How can a small protein grip a surface that is greasy in some places and charged in others? The site considered here, on a phage gp6-like head-tail connector protein, mixes methionines, isoleucines and tyrosines with basic side chains and loop backbone. A partner has to cover nonpolar surface without leaving polar groups stranded away from water.

The target sequence: MTVDKLRIVSLDALKRQMKIDFEEDDDLIVMYGVASEDAIINTTRRSYEELVMENQKRKSDKNAGFPAMLYIAILMMAAQLYKNREPISGLSQAIVPYTLDYMLKPWIKLEP

The starting design, a 68-residue minibinder: SNADAKITDSKDELKAGLKKYLKAQGMTKKWPAVEKLIEKLYPGGKEEVKAKDAAEFSQDVQEVLAAQ

Backbone model:
């Protein structure tokens, strides 16, 4: 129920991004990671599975995985949340920094 | 956890997205260093990237952005 909430990035990747080599904040770091995964995926208007399928379609490759640009954006956002110690109570409503919009834009689903 | 999830993207789309990101941050002068890191991430034109390599790349980009 804790670290298994991460769907895309690992705790080790998050800690590397944040330059953290201790374990005391692991639960907090996971929470920032989950918030960043949720915020970025929600911004695309696609599910994780839909993003993988869209990437497979664009690459014409059934073995294509999750888009690297979004993976990197998740790590960058999580590090920013951690650096600023954003309140945990607001994480379900975390707003993706506007400067990351250009990394997300190719993956945002157009309105039906 | 999905620590080893397969990650793929085109080198050109990653370049375009990160170049725009640097411009938005006022860091256009750092683009040559970031571009070099992108080339290192995609040796030999491969589009598949291991999660470990993407994480190292992201950390390396962060260090470039923090440098004077």
């Amino acid at each position: 129920m804790t670290v298994d909430k991460l769907r895309i990035v690992s705790l080790d990747a998050l800690k590397r991004q944040m330059k953290i080599d201790f374990e005391e904040d692991d639960d907090l770091i996971v929470m920032y990671g989950v918030a960043s995964e949720d915020a970025i995926i929600n911004t695309t208007r696609r599910s994780y599975e839909e993003l993988v399928m869209e990437n497979q379609k664009r690459k014409s490759d059934k073995n294509a995985g999750f888009p690297a640009m979004l993976y990197i954006a998740i790590l960058m956002m999580a590090a920013q949340l951690y650096k600023n110690r954003e309140p945990i109570s607001g994480l379900s409503q975390a707003i993706v920094p506007y400067t990351l919009d250009y990394m997300l834009k190719p993956w945002i689903k157009l309105e039906p | 956890s999905n620590a080893d999830a397969k990650i793929t993207d085109s080198k050109d789309e990653l370049k375009a997205g990160l170049k725009k990101y640097l411009k938005a941050q006022g860091m256009t002068k750092k683009w040559p260093a970031v571009e070099k890191l992108i080339e290192k991430l995609y040796p030999g034109g491969k589009e598949e990237v291991k999660a470990k390599d993407a994480a190292e790349f992201s950390q390396d980009v962060q260090e470039v952005l923090a440098a004077q």

All structures and outcomes here are computed, and none has been confirmed by experiment. Every mutation is made in the binder, on the running best, which is initially the starting design.

## Trial 1: Positions 14, 55 and 65

Problem: Leucine 14 to isoleucine in helix 1 comes with alanine 55 to glutamate and leucine 65 to tyrosine in helix 3. The starting design has no reliable placement on the target, so its contacts are unknown. Is the variant a stronger or weaker binder?

Solution: Weaker, by prediction. It cannot be placed reliably either, so no contacts explain the result.

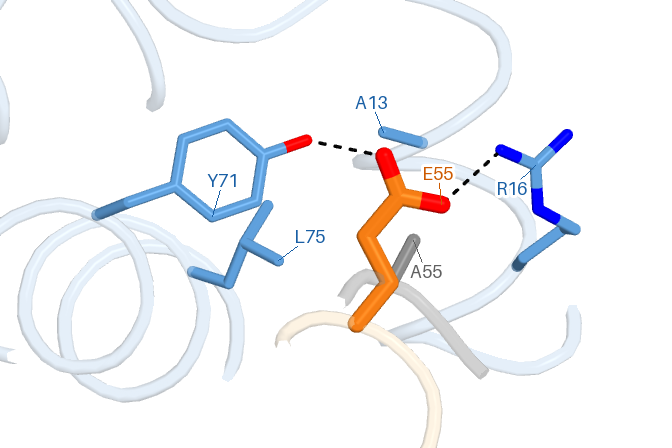
Alanine 55 to glutamate, with the old side chain gray, the new one orange, and target Ala13, Arg16, Tyr71 and Leu75 blue. Throughout, dashed lines are the polar contacts of just the one model drawn; a bond that most other predictions lack is treated as absent in the text.

## Trial 2: Position 25

Problem: Consider glutamine 25 to tyrosine in helix 1, where the glutamine has no known partners. Is it worth making?

Solution: Probably not, as binding is predicted to fall. The docking remains uncertain, and so does the reason.

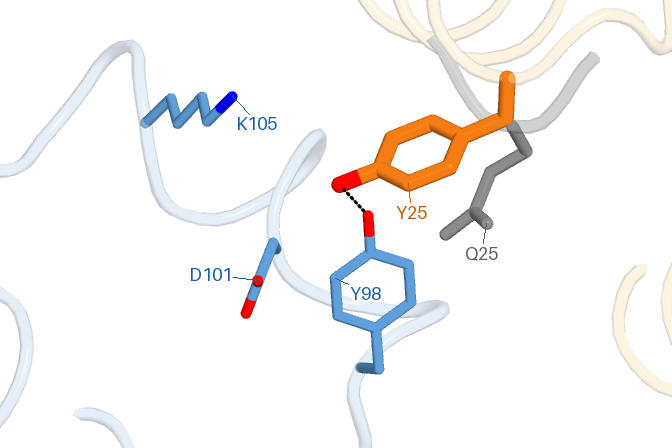
Glutamine 25 to tyrosine near target Tyr98, Asp101 and Lys105, with the old binder laid onto the new pose.

## Trial 3: Position 9

Problem: Aspartate 9 to valine removes a charge from a loop whose contacts are unresolved. Is the binder likely to become stickier?

Solution: No, it is predicted to be less sticky. No dependable structure emerges to show why.

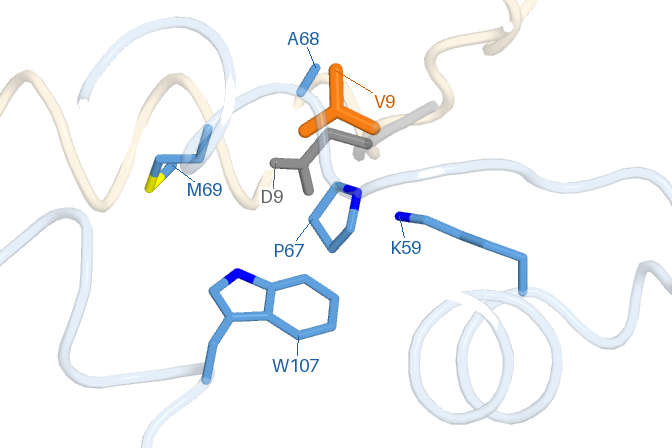
Aspartate 9 to valine, with target Lys59, Ala68 and Met69.

## Trial 4: Position 59

Problem: Glutamine 59 to histidine swaps an amide for a ring in helix 3, again with no contacts to go on. Does it compromise binding?

Solution: No, an improvement is predicted, and this becomes the running best. The binder now docks convincingly, with its His59 hydrogen-bonding to the backbone of target Gln17 and resting against that residue and target Lys19. The ring may help by offering a flat surface and a hydrogen-bonding group together.

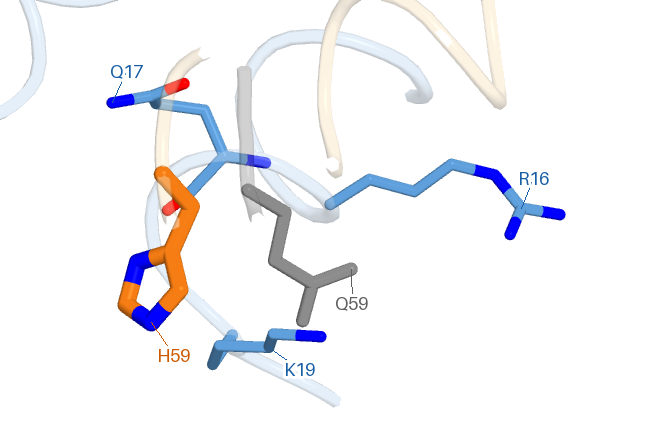
Glutamine 59 to histidine, with target Arg16, Gln17 and Lys19.

## Trial 5: Position 4

Problem: The binder's loop residue Asp4 hydrogen-bonds to target Tyr71 and to the side chain and backbone of target Ser10. Does aspartate 4 to tyrosine give a stronger or weaker binder?

Solution: A weaker one is predicted, and its placement becomes uncertain. Tyrosine can form hydrogen bonds, but its bulky ring probably cannot reproduce those of a carboxylate.

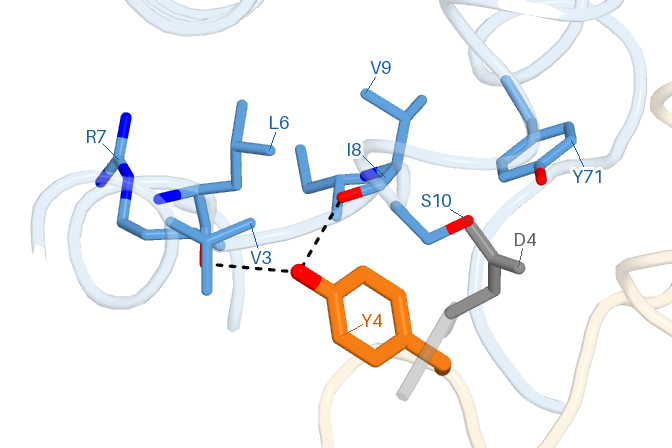
Aspartate 4 to tyrosine, with target Ile8, Val9, Ser10 and Tyr71.

## Trial 6: Position 8

Problem: The binder's loop residue Thr8 touches target Lys59 and Ala64 and hydrogen-bonds to the backbone of target Gly65, while its own backbone bonds to target Asn55 and Phe66. Is threonine 8 to serine worthwhile?

Solution: Probably not, since computed binding drops and the docking is no longer reliable. Serine keeps the hydroxyl, which suggests that threonine's methyl group supplies packing or steadies the loop.

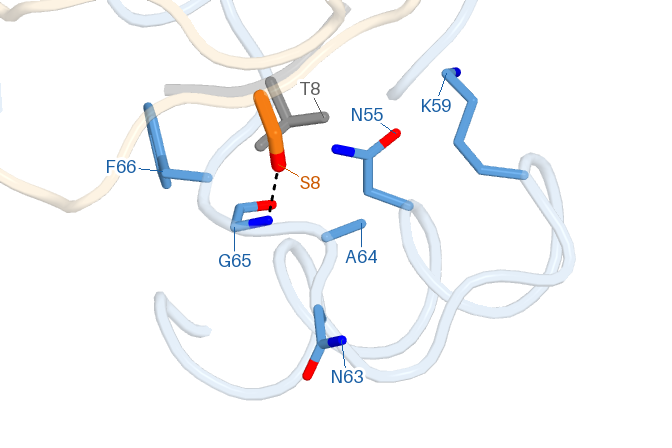
Threonine 8 to serine, with target Asn55, Lys59, Ala64, Gly65 and Phe66.

## Trial 7: Positions 20, 58 and 59

Problem: Lysine 20 to glutamine, serine 58 to alanine and histidine 59 to glutamine arrive together. In the binder, Lys20 has no steady partner, Ser58 hydrogen-bonds to target Gln17 and the target's Ile72 backbone, and His59 lies against target Gln17 and Lys19. Is the result likely to be stickier?

Solution: No, less sticky is the prediction. Binder Gln20 reaches target Tyr102, and positions 58 and 59 now bond to target Gln17 only through their backbones. Losing their side-chain hydrogen bonds may be the cost, although no single mutation can be blamed.

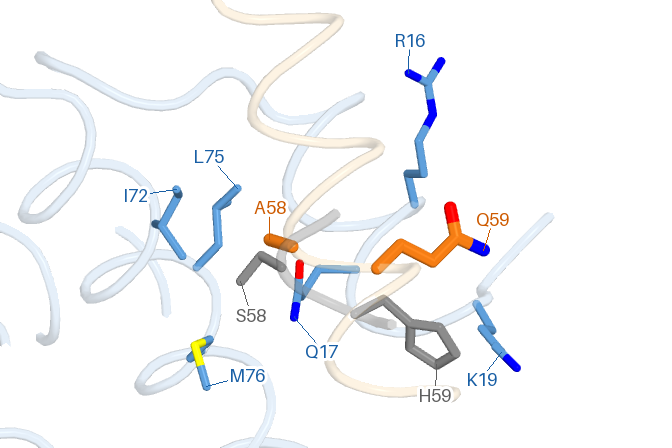
Serine 58 to alanine and histidine 59 to glutamine, with target Arg16, Gln17, Lys19 and Ile72.

## Trial 8: Position 4

Problem: Aspartate 4 to leucine puts a hydrocarbon of similar shape where the acid bonds to target Ser10 and Tyr71. Does it compromise binding?

Solution: Yes, severely in the prediction, leaving no trustworthy complex. Leucine's side chain cannot hydrogen-bond, so this and the tyrosine variant both point to a need for the acid's chemistry.

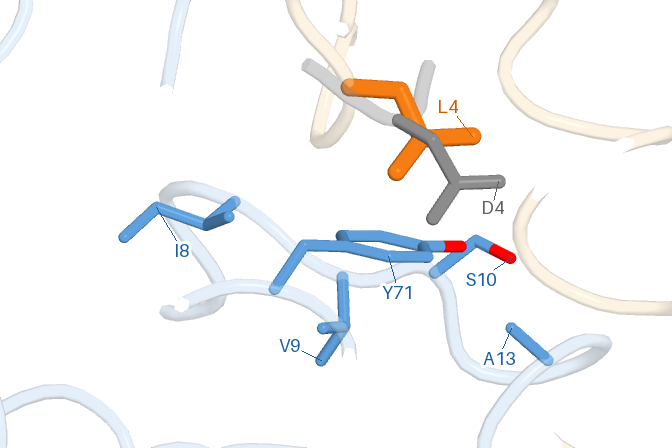
Aspartate 4 to leucine, with target Ile8, Ser10 and Tyr71.

## Trial 9: Position 58

Problem: In helix 3, binder Ser58 nestles against target Leu75 while bonding to target Gln17 and Ile72. Is the serine 58 to phenylalanine variant stronger or weaker than the running best?

Solution: Far weaker, as modelled, with no reliable docking. The hydroxyl is gone, and the large ring probably cannot fit where the helices approach so closely.

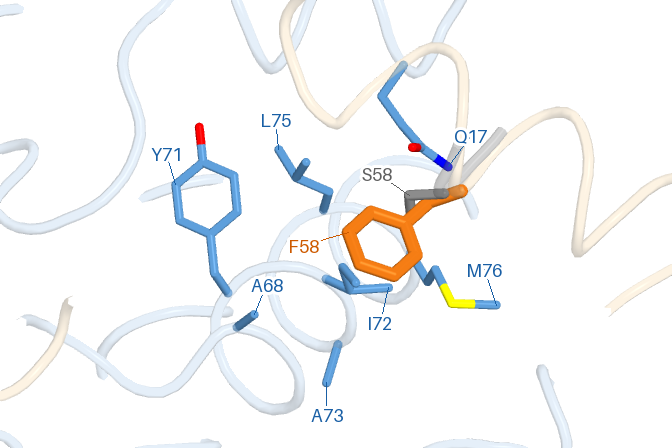
Serine 58 to phenylalanine near target Gln17, Ile72 and Leu75, with the variant laid onto the earlier design's pose.

## Trial 10: Positions 5, 24 and 58

Problem: Take alanine 5 to aspartate, alanine 24 to threonine and serine 58 to valine. Binder Ala5 pairs backbones with target Ile8 and touches target Tyr48, binder Ala24 meets target Tyr102, and the serine bonds to target Gln17 and Ile72. Is the set worth adopting?

Solution: Probably not, for predicted binding falls steeply and the placement becomes doubtful. A charge in nonpolar surroundings or the missing serine hydroxyl could be responsible, but the effects cannot be separated.

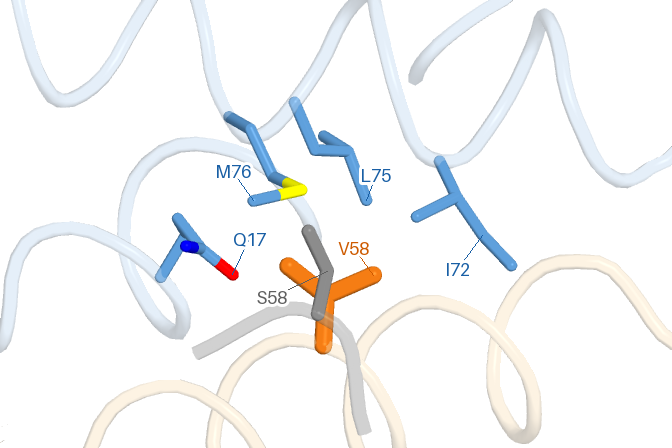
Serine 58 to valine, with target Gln17, Ile72, Leu75 and Met76.

## Trial 11: Positions 21, 55 and 65

Problem: Tyrosine 21 to isoleucine joins alanine 55 to isoleucine and leucine 65 to glutamate. The tyrosine bonds to the backbone of target Thr99 and leans on target Tyr102. The alanine fits against target Ala13, Arg16 and Gln17, and the leucine grazes target Met76. Is a stickier binder likely?

Solution: No, a much less sticky one is predicted, without a settled position. A lost hydrogen bond, crowding and a charge beside methionine are all plausible contributors.

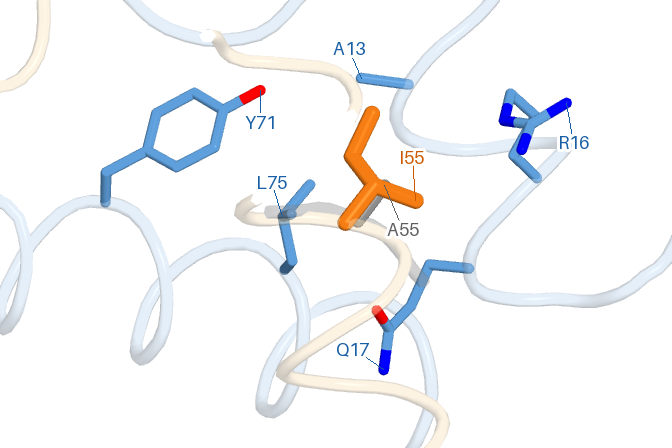
Alanine 55 to isoleucine, with target Ala13, Arg16 and Gln17.

## Trial 12: Position 51

Problem: Binder Ala51, in helix 3, only brushes target Tyr71. Does alanine 51 to threonine compromise binding?

Solution: Yes, the computed loss is large, and the complex becomes uncertain. So light a contact does not explain this, though threonine's branched side chain may crowd its neighbors or unsettle the helix.

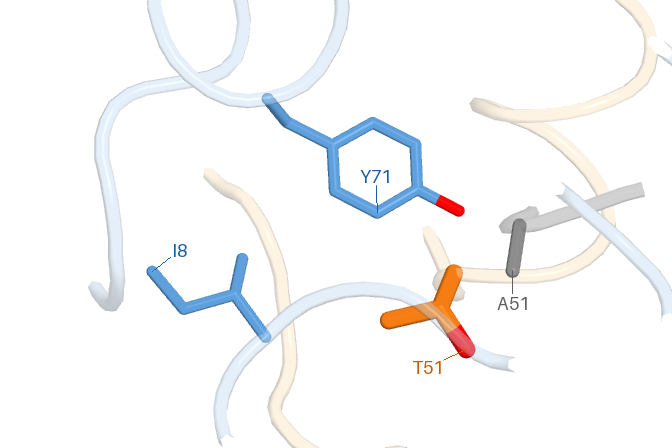
Alanine 51 to threonine, with target Ile8 and Tyr71.

## Trial 13: Position 10

Problem: The binder's loop residue Ser10 makes glancing contact with target Lys59. Does serine 10 to aspartate make binding stronger or weaker?

Solution: Weaker, according to the prediction. The aspartate lies against the lysine without forming a salt bridge. Binder Glu63 gains one with target Lys19, but binder Ala55 loses target Arg16 and binder Gln62 loses target Met76, which may outweigh it.

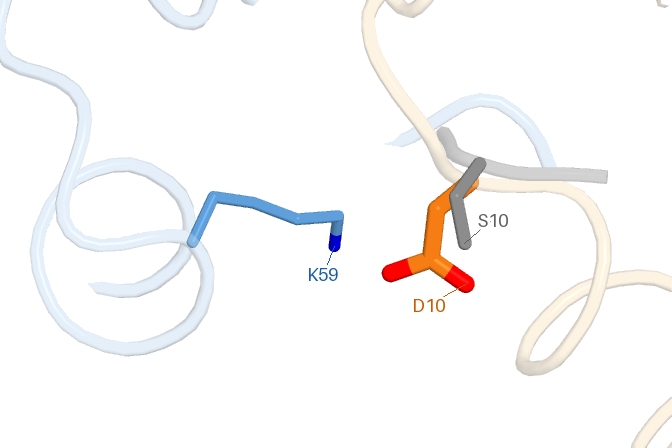
Serine 10 to aspartate, with target Lys59.

## Trial 14: Position 2

Problem: Near the start of the binder chain, Asn2 skims target Leu6. Is asparagine 2 to proline worth a place?

Solution: Probably not, because binding is expected to decline. Proline packs against target Leu6, Val9 and Ser10, yet helix 3 loses packing on target Arg16 and the histidine's bond to the backbone of target Gln17. The local gain seems to be paid for elsewhere.

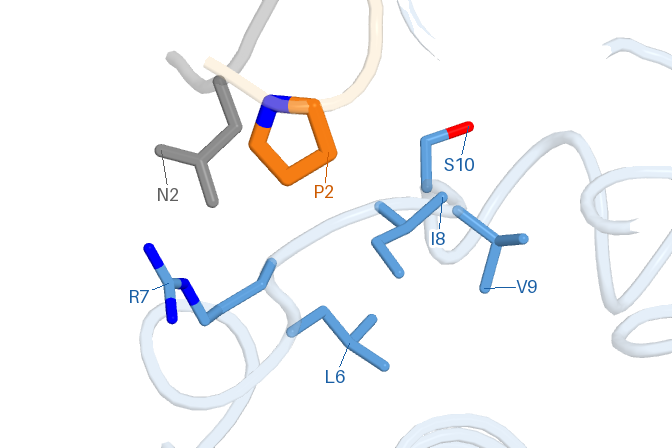
Asparagine 2 to proline near target Leu6, Val9 and Ser10, with the old binder laid onto the new pose.

## Trial 15: Position 24

Problem: Alanine 24 to glycine removes a helix 1 methyl group where the binder rests on target Tyr102. Is that likely to make it stickier?

Solution: Yes, it is predicted to be stickier, and it becomes the running best. Glycine hardly reaches the tyrosine, but neighboring binder Gln25 gains a hydrogen bond to the backbone of target Thr99. The smaller residue perhaps lets the helix settle into a better position.

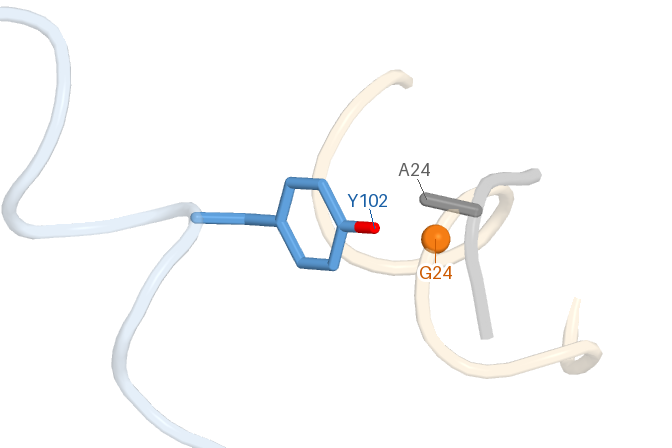
Alanine 24 to glycine, with target Tyr102.

## Trial 16: Positions 4, 18 and 56

Problem: Aspartate 4 to glutamate accompanies leucine 18 to phenylalanine and glutamate 56 to aspartate. In the running best, binder Asp4 now only grazes target Ile8, Ser10 and Tyr71. Binder Leu18 touches target Met69 and Met103, and binder Glu56 forms a salt bridge with target Arg16. Do these mutations compromise binding?

Solution: No, modelled binding improves, and all three are carried forward. Binder Phe18 adds target Ile72 to the methionine contacts, binder Asp56 bridges to target Arg16 and Lys19, and binder Glu4 has no steady partner. Fuller packing and charge pairing could both help, but neither is tested alone.

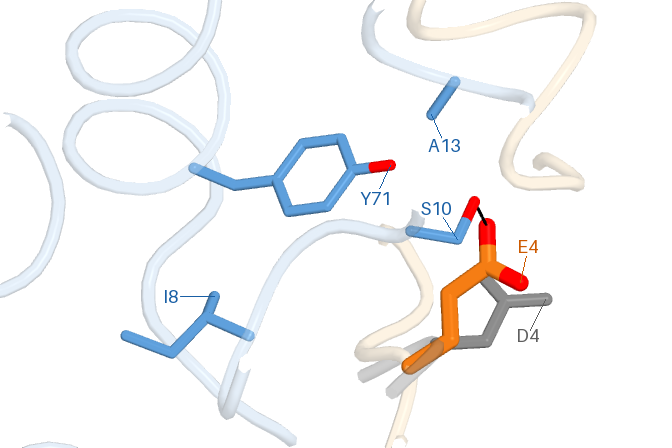
Aspartate 4 to glutamate, with target Ile8, Ser10 and Tyr71.

## Trial 17: Position 52

Problem: Binder Lys52, in helix 3, lies along target Arg16 and bonds to it through its own backbone. Is the lysine 52 to glutamate variant stronger or weaker?

Solution: Far weaker by prediction, despite the opposite charges. Glutamate keeps the same contacts and gains no salt bridge, so the local picture does not explain the drop. A wider shift may matter: binder Lys6 gains loop contacts, while binder Ala5, Ile7 and Tyr21 lose packing on target Tyr71, Ile72 and Met69, respectively.

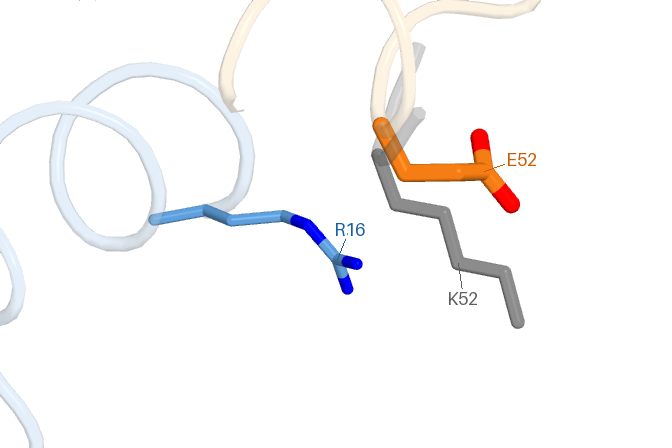
Lysine 52 to glutamate, with target Arg16.

## Trial 18: Positions 5, 18 and 59

Problem: Consider alanine 5 to phenylalanine, phenylalanine 18 to tyrosine and histidine 59 to aspartate. Binder Ala5 touches target Tyr71, binder Phe18 covers target Met69, Ile72 and Met103, and binder His59 engages target Gln17 and Lys19. Is the combination worthwhile?

Solution: Probably not, as a sharp fall in binding is predicted and the docking turns unreliable. Bulk in the loop, a hydroxyl on a greasy patch and the loss of the histidine ring might each contribute.

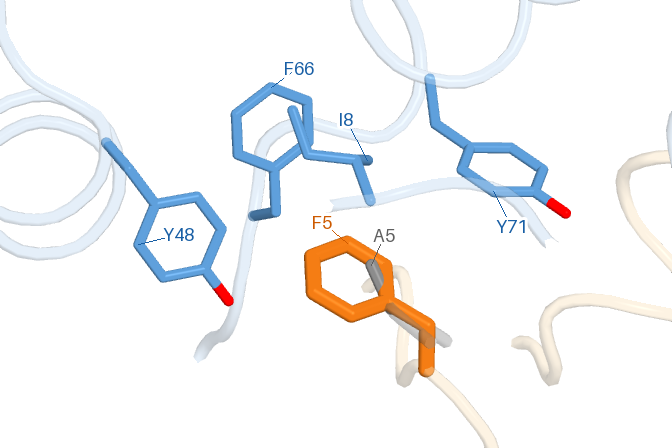
Alanine 5 to phenylalanine, with target Ile8, Tyr48, Phe66 and Tyr71.

## Trial 19: Position 54

Problem: Binder Ala54, in helix 3, sits against target Tyr71. Is alanine 54 to leucine likely to make the binder stickier?

Solution: Yes, the prediction is for a stickier binder, and the mutation is kept. Leucine spans target Tyr71 and Ile72, probably covering nonpolar surface beyond alanine's reach. Binder Ala5 and Ile7 give up their respective contacts with those residues, while binder Glu4 gains a hydrogen bond to target Tyr71.

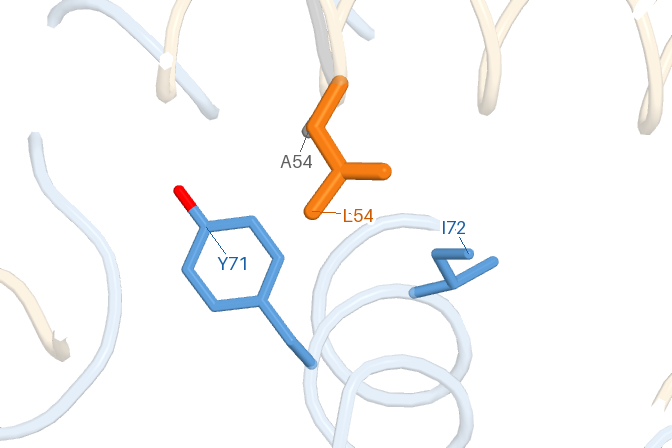
Alanine 54 to leucine, with target Tyr71 and Ile72.

## What the target favors

The overall best is the design from trial 19: SNAEAKITDSKDELKAGFKKYLKGQGMTKKWPAVEKLIEKLYPGGKEEVKAKDLADFSHDVQEVLAAQ

It carries aspartate 4 to glutamate, leucine 18 to phenylalanine, alanine 24 to glycine, alanine 54 to leucine, glutamate 56 to aspartate and glutamine 59 to histidine. Its predicted binding is far better than that of the starting design, and its interface is modelled with confidence.

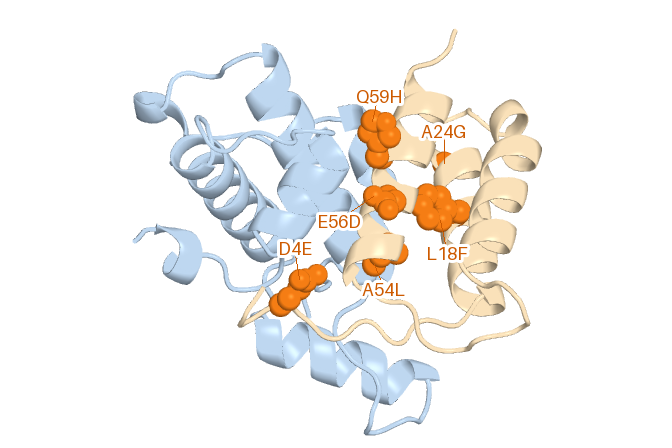
The whole final complex, with the target pale blue, the binder pale orange, and side chains that differ from the start as orange spheres.

The predictions favor nonpolar side chains over the target's Met69, Tyr71, Ile72 and Met103, supplied by binder Phe18 and Leu54 with help from Ile7 and Phe57. Nearby, binder Tyr21 and Gln25 combine packing on target Tyr102 with hydrogen bonds to the target backbone, and glycine is preferred to alanine at binder position 24.

Around target Arg16, Gln17 and Lys19, the favored binder offers an acid at 56, a small hydroxyl at 58 and histidine at 59. Its opening loop does best with an acid at 4 and threonine at 8, while the backbone of positions 5 and 6 pairs with that of target Ile8 and Phe66. Support for binder Glu4, Phe18 and Asp56 comes from their joint introduction.

The predictions argue against greasy replacements at binder position 4, a large ring at 58 and threonine at 51. They also disfavor adding an acid merely because a basic target residue is close, as at binder positions 10 and 52, where no salt bridge forms.